# Mutations at the interface of a nanobody and a SnoaL-like domain

Target, a SnoaL-like domain-containing protein: MPNPPHGVRSTVQERRDFAEAYFAAAKSPDREQYLSLFHETAVVHDEGRSHEGLAGVRRWRDAVPPVRYRLREVTGPPAALRALAEVAGDFPGSPVTLCFTFERDEQGRITRLDITP

Starting nanobody (VHH): EVQLVESGGGVVQPGGSLRLSCAASGFTFSSYSLYWYRQAAGIERELIASIITGGVTFYVDSVKGRFTISRDNSENTMYLQMNSLRAEDTGLYYCAAENLFSLSPDDDYWGQGTLVTVSS

Backbone model:
């Protein structure tokens, strides 16, 4: 088959590639590799609180207990992805479906992550 | 029926090497992220390495630089090359598979484990 035109990629493939990398890193205990997905000034908003910069994101992530993810849906353009994910773990009310909204710069680094019900 | 079968475990001296294999059947192997876990006696099973469908790998700090995870989708097999083995690497090594995007039933698929003993 001929090679696809240079620079043409499916939006579905781009969303799938990013989502897989994010949630695999989130499941992994490799904190440095998880943080490498984020811009140095990134903000994570979770449970009504904001966690700023790599130090804030690290502290927030260190406090998250081990969980499992199942993706239900990934939508949106590369710069503003939305993932609906079922999150399961050893906590009351598990499993729960949460919406992960990602803002990303031109290099694909996360500049803002909002996690909401 | 889904099966994951580990092999390659054994007894080795500190500083030695082993290569573990995880042969898979019963599912579309290339669509699954793959994982190695280990369990030492009296300790909860821990994730030590993973390789996603796109080939990106993740490792815990205790094995970085010593262990290498890989996959061969044409052979439906995942591998763990373990170098510079230490006594604390002793344990049962399990492979697991997960399709993050599937609405497939239930939990990750698991093998039964292969024993690695590093004795001085």
């Amino acid at each position: 088959m001929p090679n696809p035109p240079h620079g043409v990629r499916s939006t579905v493939q781009e969303r799938r590639d990013f989502a897989e990398a994010y949630f695999a890193a989130a499941k992994s205990p490799d904190r440095e590799q998880y943080l490498s997905l984020f811009h140095e000034t990134a903000v994570v908003h979770d449970e009504g609180r904001s966690h700023e910069g790599l130090a804030g994101v690290r502290r927030w992530r260190d406090a998250v207990p081990p969980v499992r993810y199942r993706l239900r849906e990934v939508t949106g353009p590369p710069a503003a992805l939305r993932a609906l994910a079922e999150v399961a773990g050893d906590f009351p009310g598990s499993p729960v479906t949460l919406c992960f909204t990602f803002e990303r710069d031109e290099q694909g680094r996360i500049t803002r992550l909002d996690i909401t019900p | 029926e889904v099966q994951l079968v580990e092999s390659g475990g054994g007894v080795v001296q500190p500083g030695g090497s082993l290569r573990l294999s995880c042969a898979a059947s019963g599912f579309t192997f290339s669509s699954y992220s793959l994982y190695w876990y280990r369990q030492a006696a009296g300790i909860e099973r821990e994730l030590i390495a993973s390789i996603i469908t796109g080939g990106v790998t993740f490792y815990v700090d205790s094995v970085k630089g010593r262990f290498t995870i890989s996959r061969d989708n044409s052979e439906n097999t995942m591998y763990l090359q373990m170098n510079s083995l230490r006594a604390e690497d002793t344990g049962l090594y399990y492979c697991a598979a997960e399709n993050l995007f599937s609405l497939s039933p239930d939990d990750d698929y698991w093998g039964q484990g292969t024993l690695v003993t590093v004795s001085s």

The site spans a helical face of the target (R16 to K27), the loop and helix that follow (S28 to Q33), and a neighbouring strand (R68 to R72). In the starting design, the binder's CDR2 lies along the helical face and loop, CDR1 meets target E20 and K27, and CDR3 reaches between helix and strand.

All structures and outcomes here are computed rather than measured, with each effect on binding estimated from a model of the complex. Numbering runs sequentially along each chain and follows no antibody scheme. Each variant mutates the incumbent, the best binder design so far.

## 1. F101V/D107Q

In CDR3, F101 rests against target R16, E20 and L71, while D107 only grazes target R70. The double mutation gives a predicted loss and is not kept. The variant cannot be placed reliably on the target, so its contacts are unknown. Valine may be too short to replace the ring, but its effect cannot be separated from that of D107Q.

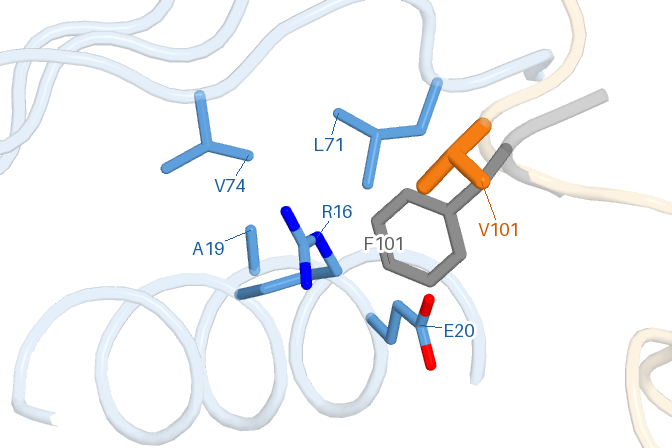
F101V, with the old side chain in gray, the new one in orange, and target R16, A19, E20, L71 and V74 in blue. Dashes in these pictures mark polar contacts in a single prediction; the discussion ignores those that don't recur across predictions.

## 2. F58Y/F101E

F58 in CDR2 covers target A24, A25, S28 and Q33, and F101 lies against target R16, E20 and L71. Computed binding goes down, leaving the starting design as the incumbent. No dependable pose emerges. A carboxylate at position 101 could be repelled by target E20 and would suit target L71 poorly, although the added hydroxyl at position 58 may also contribute.

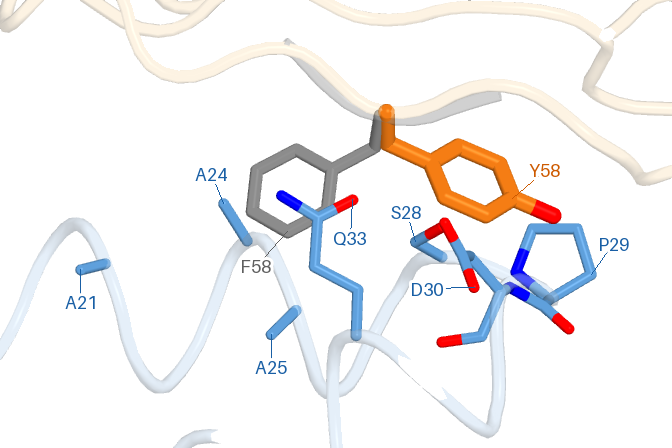
F58Y laid onto the earlier design's pose, near target A24, A25, S28 and Q33.

## 3. F101W

This mutation enlarges the ring that meets target R16, E20 and L71. The result is a large predicted gain, and the variant becomes the incumbent. W101 keeps all three contacts, reaches target V74 and hydrogen-bonds to target E20. The backbone of binder P105 also gains a hydrogen bond to target R68, though binder L100 loses touch with target F23. In this background, the indole's broader surface and NH donor probably account for the benefit.

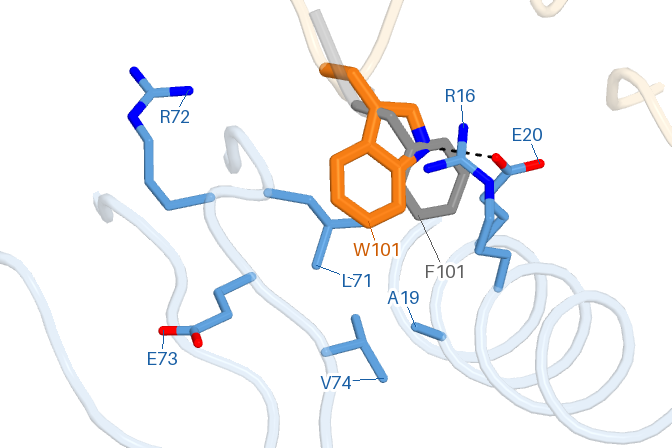
F101W among target R16, E20, L71 and V74.

## 4. T53G

T53 in CDR2 forms a hydrogen bond with target E20. With glycine in its place, the predicted effect is negative, and threonine stays. G53 has no lasting contact with the target, and the adjacent binder I52 also loses its contact with target E20. The threonine hydroxyl suits a carboxylate partner, and glycine may additionally loosen the loop.

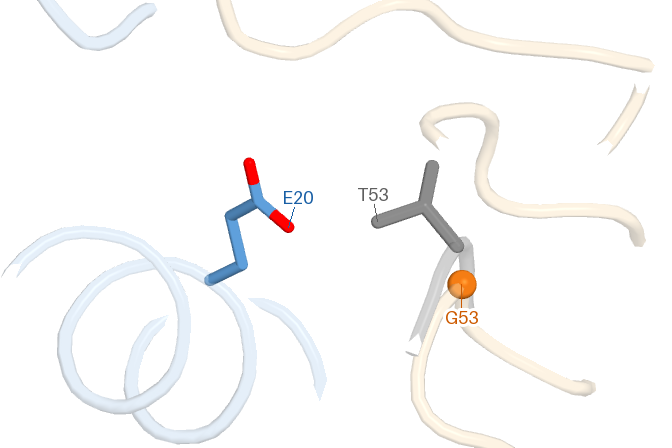
T53G beside target E20.

## 5. G54R/S104D

G54 in CDR2 makes no consistent target contact, and S104 in CDR3 only brushes target R70. Computed binding goes up, and both mutations are carried forward. R54 lies against target D17, forming a salt bridge with its side chain and a hydrogen bond to its backbone. D104 remains at the fringe of target R70. The new ion pair is the more visible change, but an acid near the target's arginine-rich strand could also help, and neither mutation is tested alone.

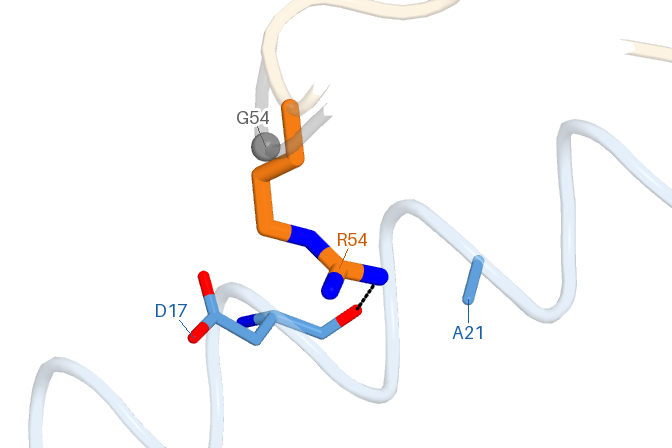
G54R with target D17 and A21.

## 6. E98D/W101Y

E98 in CDR3 forms salt bridges with target K27 and R70. Binder W101 contacts target R16, L71 and V74 and hydrogen-bonds to target E20. Changing both produces a large predicted loss, so the incumbent stands.

The pose shifts. D98 retains only the bridge to target K27, while Y101 hydrogen-bonds to target R16 and E20 and touches L71 but no longer V74. Binder Y35, R54 and F58 each lose some packing, although L100 and L103 gain some. Aspartate is plausibly too short to span both basic residues, but the tyrosine may share responsibility.

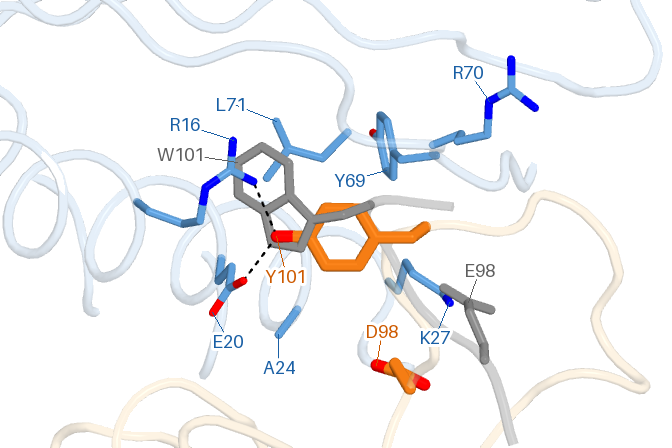
E98D/W101Y with target R16, E20, K27, R70 and L71.

## 7. F58M

Methionine replaces the binder ring that lies over target A24, A25, S28 and Q33. The predicted effect is negative, and F58 is retained. M58 touches the same residues, and binder L103 gains a contact with target R72, so the contacts do not explain the result.

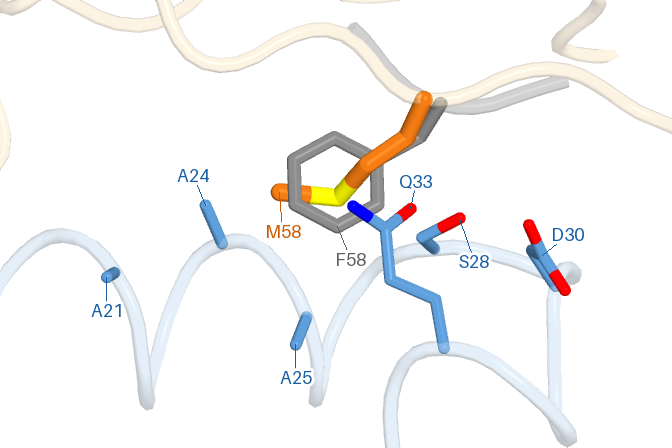
F58M over target A24, A25, S28 and Q33.

## 8. L100E

L100 in CDR3 nestles against target E20, Y69 and L71, and its backbone hydrogen-bonds to that of target L71. Computed binding goes down sharply, and the mutation is discarded. The model yields no reliable arrangement of the complex. A likely cause is the cost of placing a negative charge in a partly nonpolar site beside target E20.

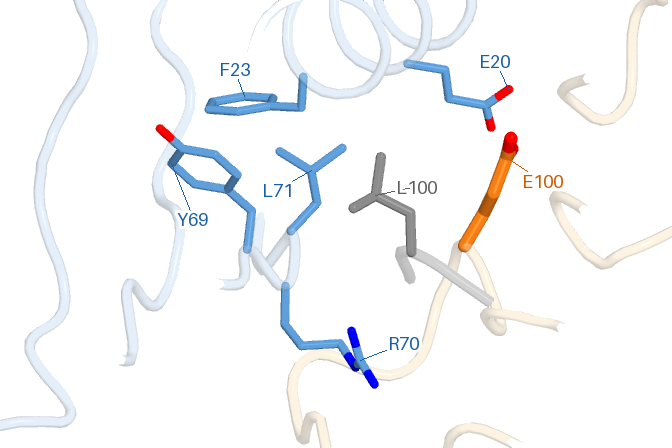
L100E superimposed on the earlier design's pose, with target E20, F23, Y69, R70 and L71.

## 9. T53N/R54Y

Binder T53 hydrogen-bonds to target E20, and binder R54 pairs with target D17. This variant brings a large predicted loss and is not carried forward. N53 scarcely reaches target E20. Y54 preserves the packing and backbone hydrogen bond at target D17 but cannot form the salt bridge. Losing the threonine's hydrogen bond probably matters, as T53G suggests, though the share of each mutation is unresolved.

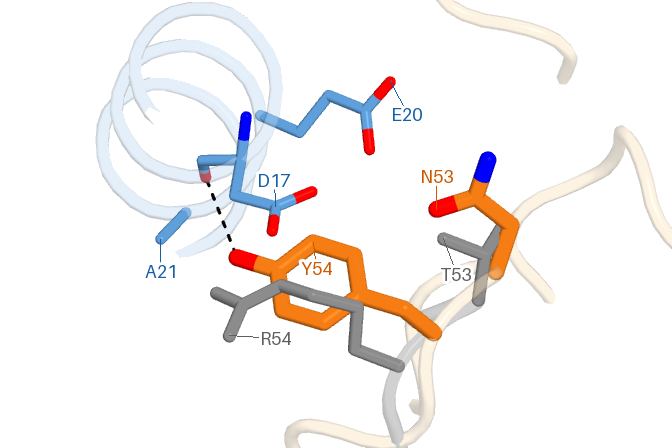
T53N/R54Y near target D17, E20 and A21.

## 10. T57L

T57 in CDR2 engages target Q33 through a backbone hydrogen bond. The predicted effect of leucine is strongly negative, and the incumbent is unchanged. L57 keeps that bond and adds contacts with target A21 and A24. Elsewhere, binder R54 and L103 gain contacts, while binder Y35 loses its contact with target K27. These changes do not readily explain so large a loss, and they show that a design with more contacts can still fare worse.

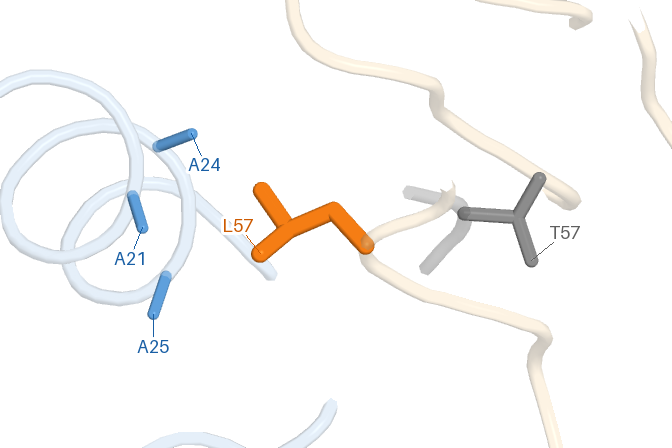
T57L beside target A21, A24 and A25.

## 11. Y35E/R54N

Y35 in CDR1 leans on target K27, and binder R54 holds the salt bridge to target D17. Together the mutations give a predicted gain, and both enter the incumbent. E35 forms a salt bridge with target K27, N54 keeps only a marginal contact with target D17, and binder F58 extends to target D30. Pairing the lysine with an acid may outweigh the lost bridge, although neither mutation is isolated. The interaction with target D17 appears dispensable in this background.

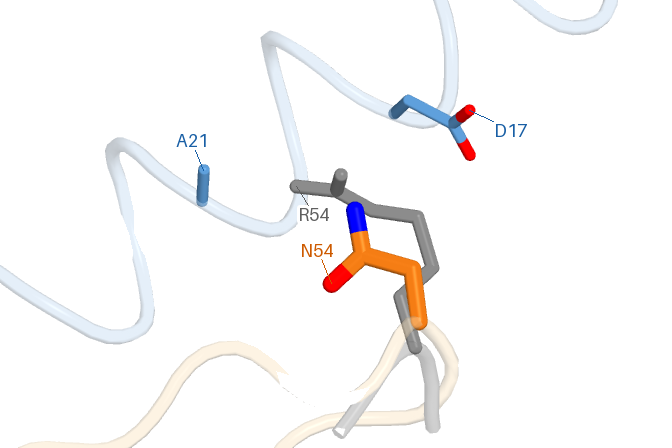
R54N with target D17 and A21.

## 12. F58M

Methionine is tried in the new background, where binder F58 touches target A24, A25, S28, D30 and Q33. Computed binding is essentially unchanged, and the incumbent keeps F58. M58 covers the same residues, although binder T57 loses its backbone hydrogen bond to target Q33. Taken with variant 7, this suggests that a long nonpolar side chain can substitute in some backgrounds without offering an advantage.

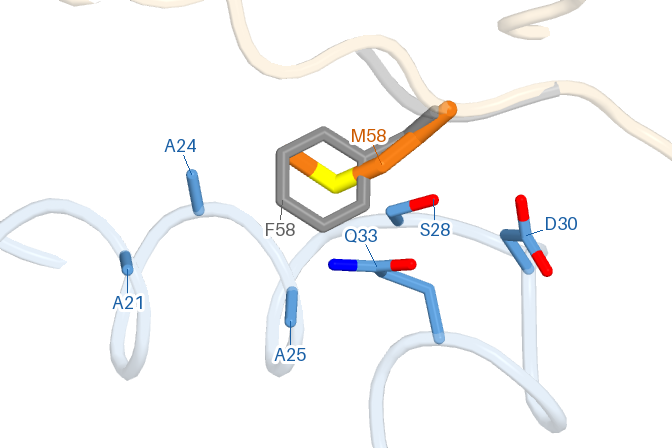
F58M with target A24, A25, S28, D30 and Q33.

## 13. L100R

Binder L100 now sits against target E20 and Y69 and maintains its backbone pairing with target L71. Arginine causes a large predicted loss and is rejected. The backbone bond survives, but the side chain contacts target F23 and A24 instead, and binder F58 loses touch with target D30. Since both charges fare poorly here, the site probably prefers leucine's shape and nonpolar character.

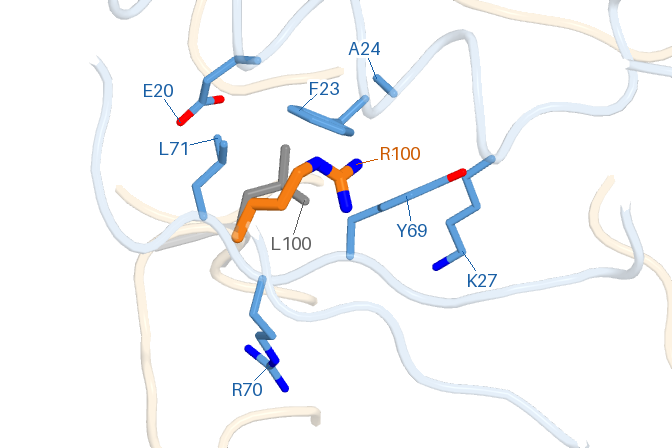
L100R among target E20, F23, A24, Y69 and L71.

## 14. F58T

A small, branched residue replaces the binder ring spanning target A24, A25, S28, D30 and Q33. Computed binding goes down, so F58 remains. T58 reaches only target S28 and Q33. It is probably too short to cover the target's two alanines, whose small side chains leave a shallow nonpolar patch on the helix.

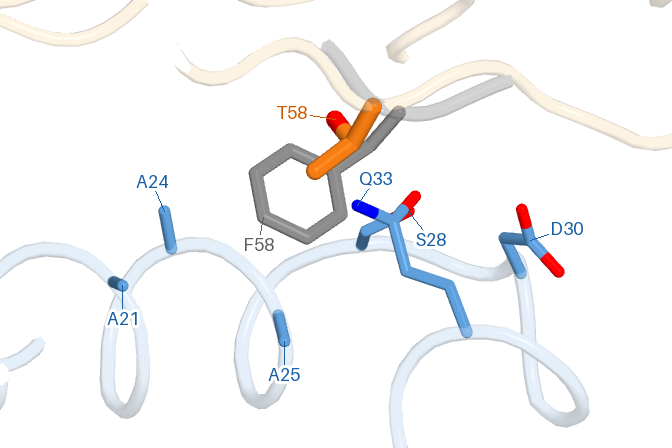
F58T near target A24, A25, S28, D30 and Q33.

## 15. W101F

Binder W101 contacts target R16, E20, L71 and V74 and hydrogen-bonds to E20. This mutation restores the starting residue. The predicted effect is positive, and the variant becomes the incumbent.

F101 touches only target R16 and L71. However, binder S33 and the backbone of binder T53 gain hydrogen bonds to target E20, and binder L47 meets target K27. The smaller ring may let these other groups settle more closely. The preference is the reverse of that in variant 3, which suggests that the better ring depends on the intervening changes at binder positions 35, 54 and 104.

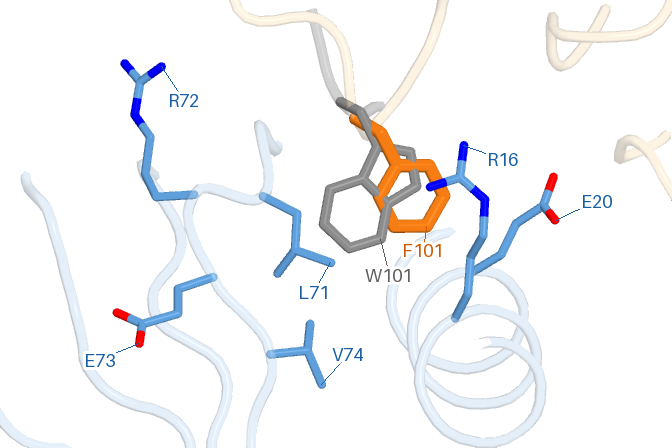
W101F among target R16, E20, L71 and V74.

## 16. F58N/P105D

Binder F58 covers target A24, A25, S28, D30 and Q33, whereas P105 in CDR3 has no persistent target contact. The pair yields a predicted loss, and neither mutation is kept. N58 touches only target S28, and D105 finds no steady partner. Binder D61 also comes close to the like-charged target D30, and binder E98 loses its packing against target K27. Uncovering the alanine patch would fit the F58T result, though removing the proline may also alter CDR3.

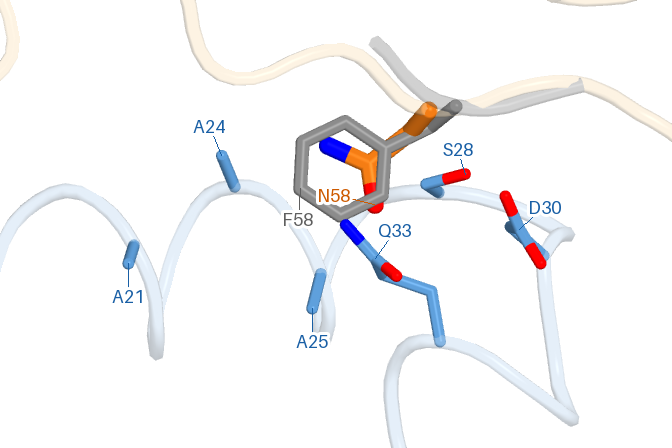
F58N with target A24, A25, S28, D30 and Q33.

## 17. L100G

In this incumbent, binder L100 contacts target E20, F23, Y69, R70 and L71, and shares a backbone hydrogen bond with the last of these. Without the side chain, computed binding goes down steeply, and leucine is retained. No trustworthy pose is obtained. Glycine adds no charge, so the loss probably reflects missing nonpolar bulk, perhaps compounded by a more flexible loop.

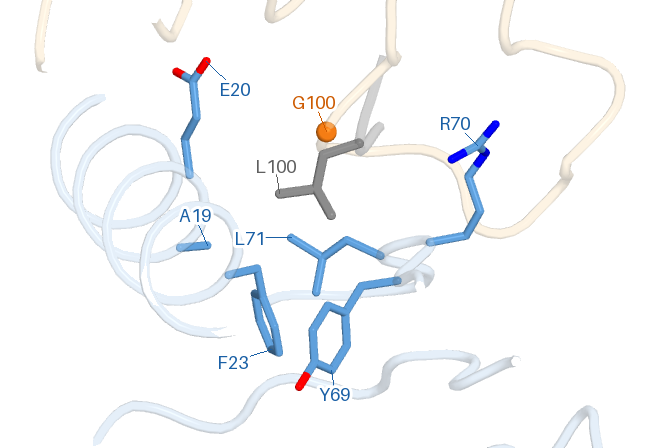
L100G laid onto the earlier design's pose, with target E20, F23, Y69, R70 and L71.

## The resulting design

The best design overall is variant 15: EVQLVESGGGVVQPGGSLRLSCAASGFTFSSYSLEWYRQAAGIERELIASIITNGVTFYVDSVKGRFTISRDNSENTMYLQMNSLRAEDTGLYYCAAENLFSLDPDDDYWGQGTLVTVSS

It differs from the start by Y35E/G54N/S104D, with position 101 back at phenylalanine. It shows a large predicted gain over the starting nanobody, and its interface is modelled with confidence.

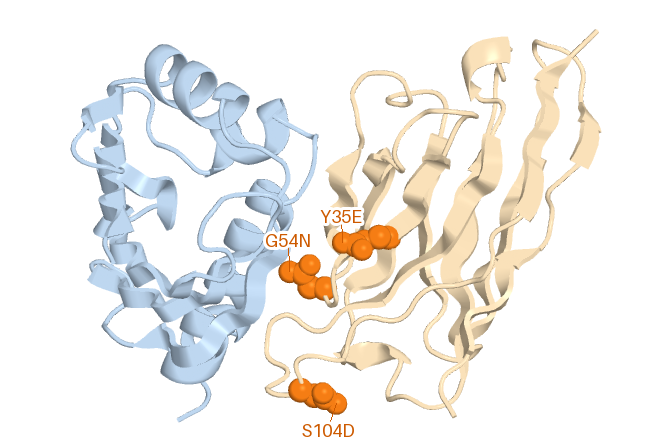
The whole final complex, with the target in pale blue, the binder in pale orange, and the side chains that differ from the start as orange spheres.

## What the target asks of a binder

The predictions favor nonpolar anchors at binder positions 100, 101 and 58. Leucine at 100 fits between the target's helix and strand and pairs its backbone with target L71. Position 101 favors an aromatic ring against target R16 and L71, either phenylalanine or tryptophan depending on the surrounding sequence. Position 58 favors phenylalanine over target A24 and A25, with methionine at best its equal.

Around these anchors, the models favor polar partners for the target's charges. Binder S33 and T53 hydrogen-bond to target E20, and binder K64 pairs with target D30. The binder acids E35, E98 and D108 meet target K27 and R70, with E98 long enough to bridge both. The support for E35, N54 and D104 comes only from paired mutations.

The predictions disfavor charge or glycine at binder position 100, short polar residues at 58, removal of the threonine at 53, and leucine at 57. Valine, glutamate or tyrosine at 101 and aspartate at 98 also merit caution, although each appears only alongside a second mutation.